# Tuning a minibinder against YjbR

The target is the YjbR protein from Streptosporangiaceae.

Target sequence: MTDTNHRTAMVKGLHDLAAFLEANPKVPVPRHGVTILYFPKRDTDAEMIIEVDRIATLLGTVTDPDDLVHGHYKACLAFGPVSYEALAILAARRAQHEADVSYSGCVVPDTTNAL

Its binding site spans a loop carrying Arg31 and His32, a hydrophobic patch formed by Leu37, Phe39, Leu87 and Ile89, and a helical face presenting Arg93, Arg94, His97 and Asp100.

The starting binder has 94 residues: SEELRIDIRIDGRRATVSFVDRPDRPVTLEIEELQIQPTDAPNILIANLVLRVDGREVFLKADAAQLSADGRRYRLRPYEISPEDRRILERALQ

Predicted starting complex, target first:
């Protein structure tokens, strides 16, 4: 999937950024942290869940079944405020999102007073 | 498990927040930080949002849709918030 050159460049970039921030303490950092997002290859919900479960095993973490209430399936490993998150946005949430966007753009949208 | 039943609409540096079932009772909150990331889905974004609520900072993650071409307006559906931050936010929406 990712070639060795790309993976190496990603890892080097993260190391270099960390060193830069340490050496330049006046450069601000995000207030609550940073999440590096990884998305499994788009597929059926079952296939995306399998891939997230595989990644959870590699991370040494567990998934949170409460995420399914929100139409998500994820595995997360945190290093303080910095985290790596494998995230699958499941079909029902994708469909809900499309419906929500369509509703927000109604044919005759009222302005601020309608909300 | 508990579904987050909160709607958030962003316009620039301000967020209009309400319970989904009470859209006529929004609260306007200041945004301290917003990070937007693309996803593998064409029109879904992920948002990390920090809101100022009664002198405290509330952190949440949401999936999001961009509502304006200039990137100032978004609609967010939260999916992750700590129990304490949820309590603070929900109290402010009462």
């Amino acid at each position: 999937m990712t070639d060795t050159n790309h993976r190496t460049a990603m890892v080097k970039g993260l190391h270099d950024l960390a060193a830069f921030l340490e050496a330049n303490p006046k450069v601000p950092v995000p207030r609550h942290g940073v999440t590096i997002l990884y998305f499994p290859k788009r597929d059926t919900d079952a296939e995306m869940i399998i891939e997230v479960d595989r990644i959870a095993t590699l991370l040494g973490t567990v998934t949170d079944p409460d995420d399914l209430v929100h139409g998500h399936y994820k595995a997360c490993l945190a290093f303080g405020p910095v985290s790596y998150e494998a995230l699958a946005i499941l079909a029902a949430r994708r469909a809900q999102h499309e419906a929500d966007v369509s509703y927000s753009g109604c044919v005759v949208p009222d302005t601020t007073n309608a909300l | 498990s508990e579904e987050l039943r909160i709607d958030i609409r962003i316009d620039g540096r301000r967020a209009t927040v309400s319970f989904v079932d009470r859209p006529d009772r929004p609260v306007t909150l200041e945004i301290e930080e917003l990070q937007i990331q693309p996803t593998d889905a064409p029109n879904i974004l992920i948002a990390n949002l920090v809101l100022r609520v009664d002198g405290r900072e509330v952190f949440l993650k949401a999936d999001a849709a961009q509502l304006s071409a200039d990137g100032r307006r978004y609609r967010l559906r939260p999916y992750e918030i700590s129990p304490e931050d949820r309590r603070i936010l929900e109290r402010a929406l009462q």

All structures, and each mutation's effect on binding, are computed rather than measured. Mutations are in the binder, and each mutant is built from and compared with the best design so far. Below, residues belong to the binder unless marked as the target's.

## 1. What does N43F do?

Predicted binding is improved, and the mutation is carried forward. In a loop, Asn43 hydrogen-bonds to target His97 and Glu98. Phe43 instead rests against both and reaches target Val101, suggesting that covering this helical surface is worth more than those polar bonds.

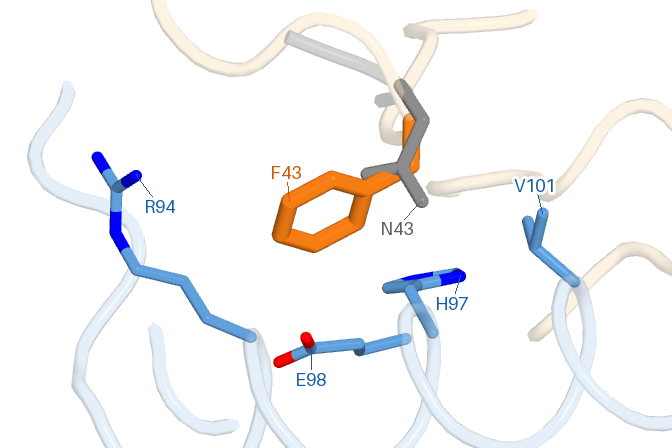
N43F, with the old side chain gray, the new one orange, and target Arg94, His97, Glu98 and Val101 blue. Throughout, dashed lines are the polar contacts of just the one model drawn; only those that persist from model to model count as bonds in the text.

## 2. How does D40Q fare?

It ranks worse and is dropped. Loop residue Asp40 forms a salt bridge with target Arg94 and a backbone hydrogen bond with target Arg42. Gln40 loses both while staying against target Phe39. The negative charge probably helps in this arginine-rich corner.

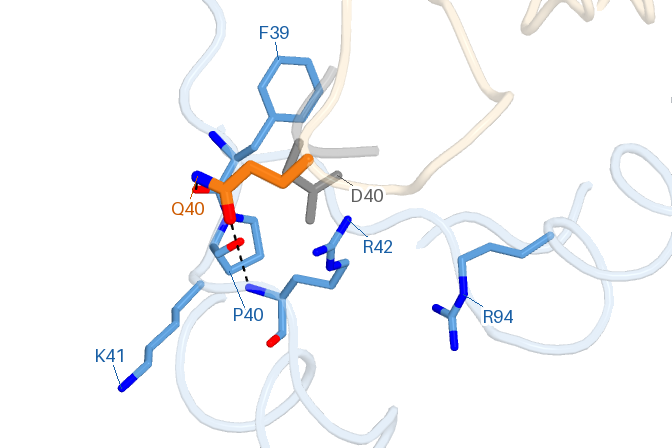
D40Q beside target Phe39, Arg42 and Arg94.

## 3. What happens with S1G?

Predicted binding is essentially unchanged, so Ser1 stays. Either residue at this chain end makes a backbone hydrogen bond with target Asp66, which may explain why the side chain matters little.

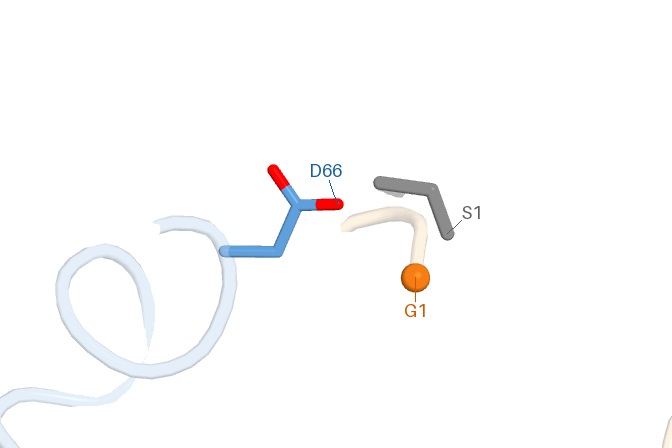
S1G near target Asp66, with the old binder overlaid on the new pose.

## 4. What is the effect of I44N?

The modelled interaction gets weaker. From its strand, Ile44 lies against target Ile89, Arg94 and His97, whereas Asn44 keeps only the histidine. A small polar amide seems a poor replacement for that hydrophobic bulk.

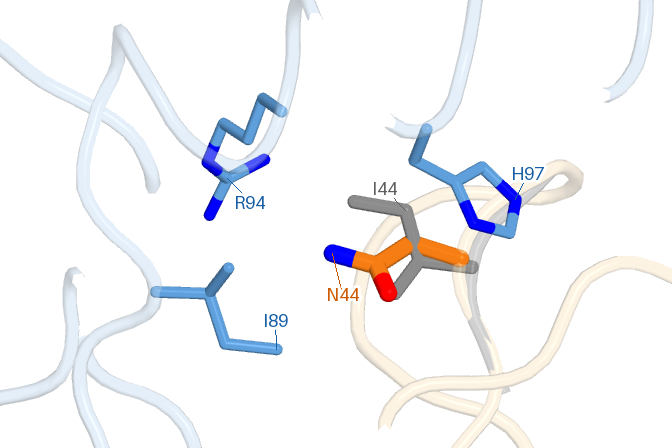
I44N with target Ile89, Arg94 and His97.

## 5. How does D40E+I46L+F59L compare?

This mutant underperforms in silico. Glu40 keeps the charge but loses the links to target Arg42 and Arg94. On the strands, Leu46 retains target Leu37 but gives up target Leu87, while Leu59 meets target His32 as Phe59 does. Even conservative swaps can disturb a fit, though none can be blamed individually here.

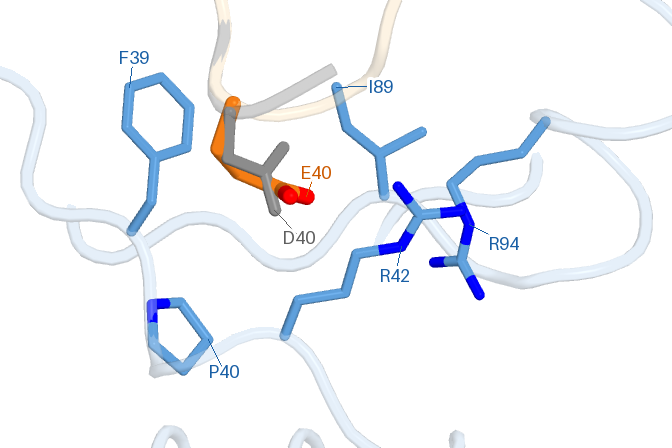
D40E among target Phe39, Arg42, Ile89 and Arg94.

## 6. What does A41D do?

The predicted effect is neutral, and Ala41 stays. This loop alanine only grazes target Arg42 and Arg94, while Asp41 forms salt bridges with both. The cost of stripping water from the charges may cancel their attraction.

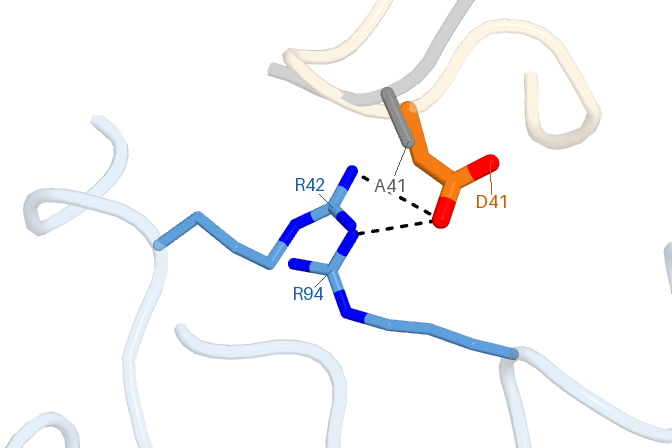
A41D beside target Arg42 and Arg94.

## 7. How does L67E fare?

Predicted binding is reduced. Leu67, in a loop, leans on target Asp100 and Ser104, but Glu67 finds no lasting partner. Lost packing and repulsion from the target's aspartate are both plausible causes.

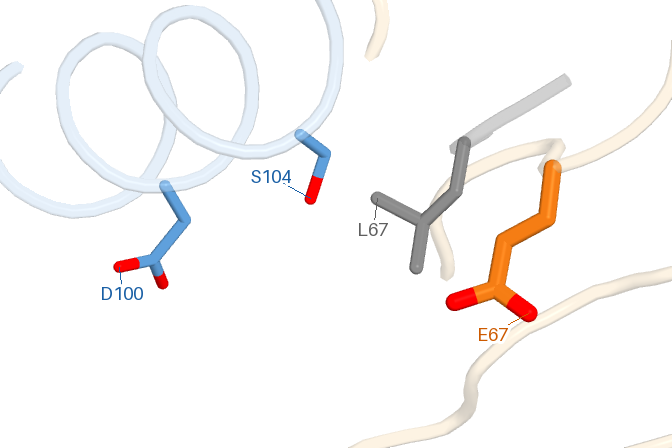
L67E near target Asp100 and Ser104.

## 8. What happens with E80N?

The predicted effect is negative. Strand residue Glu80 forms a salt bridge with target Lys74, which the shorter, neutral Asn80 hardly reaches. That charge pair appears useful in this design.

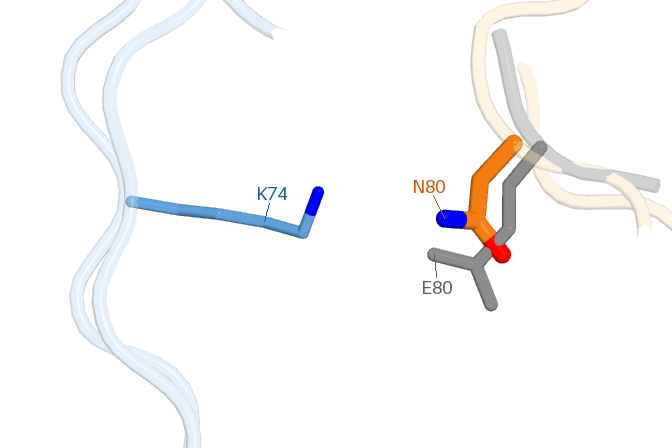
E80N with target Lys74.

## 9. What is the effect of R75K+P78K+Y79F?

The mutant ranks worse. Along one strand, Lys75 trades arginine's salt bridge with target Asp100 for a hydrogen bond to target Ser104. Lys78 contacts target Arg93 more fully than proline does, while Phe79 loses tyrosine's packing against target His70 and His72. The binder also shifts, further obscuring each mutation's share.

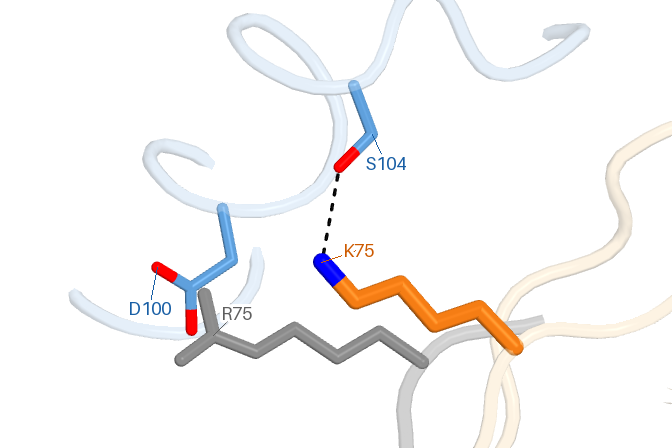
R75K near target Asp100 and Ser104.

## 10. How does I44Y+N48Q+Y79F compare?

It outperforms the N43F design in silico, and all three strand mutations are carried forward. Tyr44 keeps isoleucine's contacts with target Ile89 and His97, packs against target Arg93, and hydrogen-bonds to target His72 and Arg93. Gln48 brushes target Gly33 and Thr35, where Asn48 has no regular partner. Phe79 preserves the packing against target His70 and His72. Position 44 gains the most contact, but this mutant cannot assign credit.

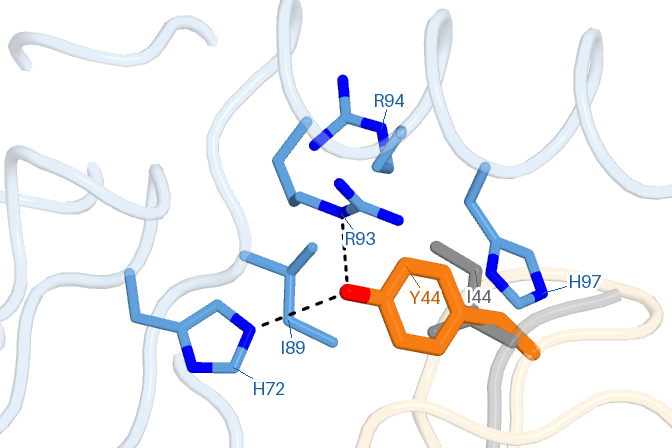
I44Y among target His72, Ile89, Arg93, Arg94 and His97.

## 11. What does A41L do?

The modelled interaction gets much stronger, making this the best design so far. Ala41 rests only on target Arg94, whereas Leu41 also reaches target Arg42 and Ile89. Arginine has a hydrocarbon stem beneath its charged tip, so these residues plausibly offer leucine a nonpolar niche. The binder also repositions, and a new salt bridge from Glu3 to target Arg93 may contribute.

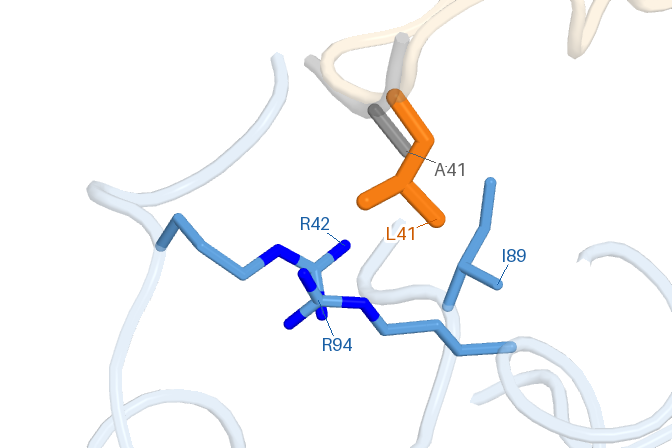
A41L with target Arg42, Ile89 and Arg94.

## 12. How does A65G fare?

It ranks far worse. Ala65 lightly touches target His97, Asp100 and Val101, and Gly65 skims only the histidine. Such faint contacts hardly explain the size of the drop. Glycine's flexibility may loosen the strand it sits in.

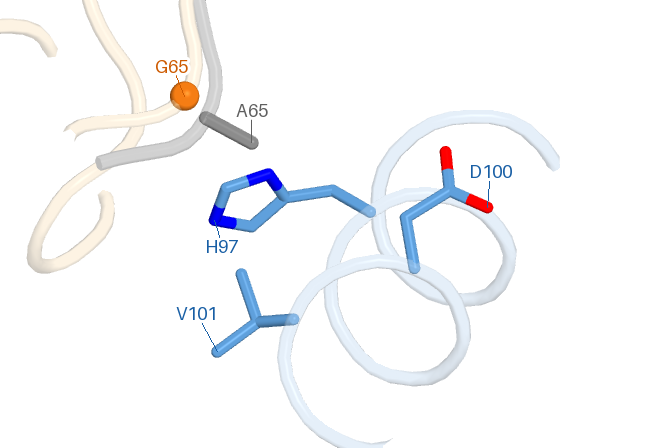
A65G near target His97, Asp100 and Val101.

## 13. What happens with Y44R+F59Y+F79L?

Predicted binding is sharply reduced. Arg44 keeps tyrosine's packing partners but brings a positive charge close to target Arg93. Tyr59 still meets target His32, and Leu79 still meets target His70 and His72. Charge repulsion is a reasonable suspect, although the mutations are not tested separately.

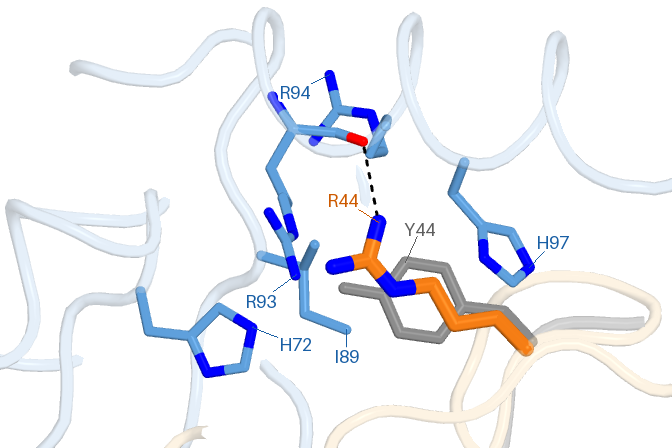
Y44R among target His72, Ile89, Arg93 and His97.

## 14. What is the effect of Y44L?

The mutant underperforms in silico. Leu44 holds on to target Ile89 and His97 but lacks tyrosine's contact with target Arg93. Hydrophobicity alone seems insufficient to match the ring's longer reach.

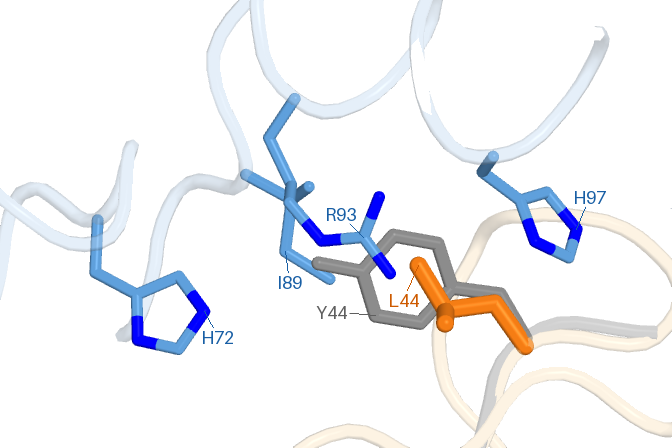
Y44L with target His72, Ile89, Arg93 and His97.

## 15. How does E32Q compare?

The modelled interaction gets weaker. Strand residue Glu32 forms a salt bridge with target Arg31, while Gln32 makes no persistent contact. The two side chains are similar in size, which points to charge as the useful feature.

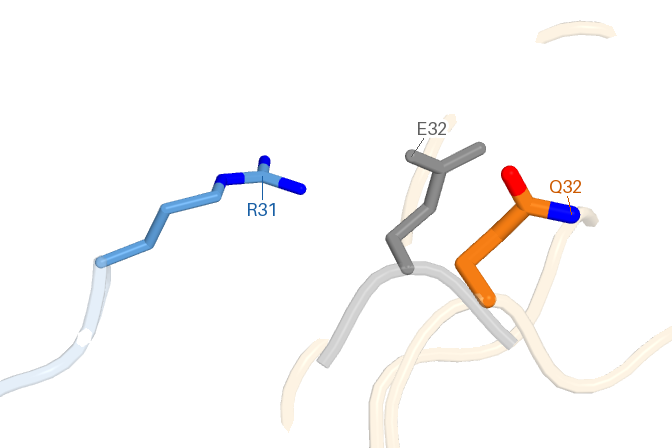
E32Q beside target Arg31.

## 16. What does S68M do?

The predicted effect is strongly negative. Loop residue Ser68 just grazes target Cys106, and Met68 settles against nothing on the target. Elsewhere, Glu3 loses its salt bridge with target Arg93, and Glu33 its hydrogen bonds to target His32. The local contacts do not explain the result.

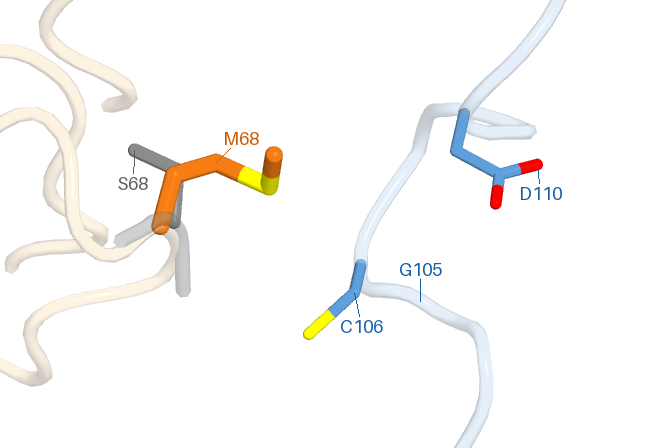
S68M near target Gly105, Cys106 and Asp110.

## 17. How does F79Y fare?

It ranks about the same, so Phe79 stays. Both rings lie against target His70 and His72. The hydroxyl appears dispensable, suggesting that Y79F contributes little to the gain in mutant 10.

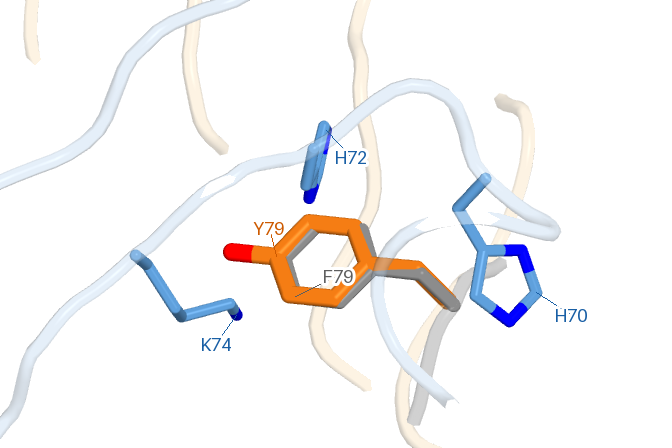
F79Y with target His70, His72 and Lys74.

## 18. What happens with L41E?

Predicted binding is greatly reduced, and Leu41 stays. Glu41 forms salt bridges with target Arg42 and Arg94 but gives up leucine's packing against target Arg42 and Ile89. The binder shifts, and Asp40 loses contacts with target Phe39 and Arg42. Together with A41D and A41L, this suggests that filling the niche matters more than pairing its charges.

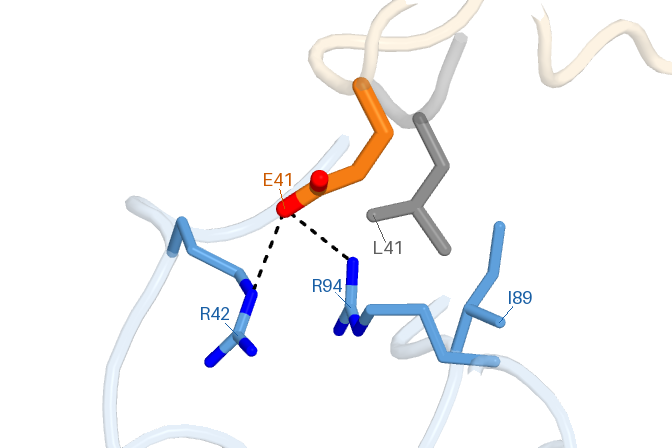
L41E among target Arg42, Ile89 and Arg94.

## What does this target want from a binder?

The best design overall is mutant 11, carrying A41L+N43F+I44Y+N48Q+Y79F. It ranks far better than the start, and its interface is predicted with confidence.

Final sequence: SEELRIDIRIDGRRATVSFVDRPDRPVTLEIEELQIQPTDLPFYLIAQLVLRVDGREVFLKADAAQLSADGRRYRLRPFEISPEDRRILERALQ

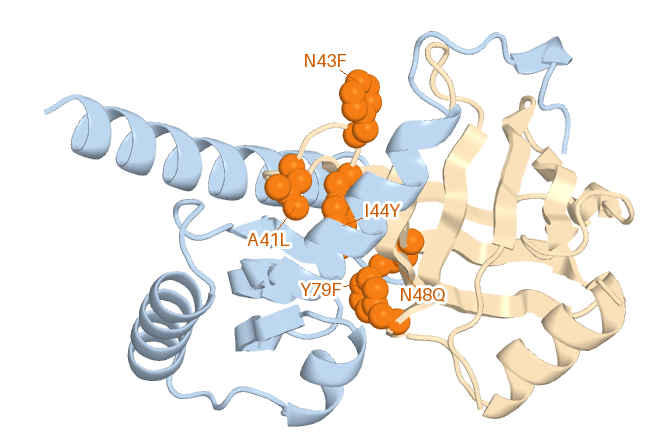
The final complex, with the target pale blue, the binder pale orange and side chains that differ from the start as orange spheres.

The predictions favor a nonpolar center around target Ile89, with leucine at binder position 41 and tyrosine at 44. They also favor leucine at 67 and accept either phenylalanine or tyrosine at 79. Phenylalanine at 43 helps when introduced, although it is not among the final design's main contacts.

Around that center, the models favor specific charge pairs: Glu32 with target Arg31, Asp40 with target Arg42 or Arg94 and, less certainly, Arg75 with target Asp100. Glu80 is preferred to asparagine, though its salt bridge is not a feature of the final interface. Glu33, Gln35 and Gln37 hydrogen-bond to the target's backbone, but their importance is untested.

The predictions argue against replacing Leu41 or Leu67 with glutamate, neutralizing the paired acids, and placing a small polar residue, or possibly a positive one, at 44. They also strongly disfavor glycine at 65 and methionine at 68, so a position with little target contact is not necessarily free to change.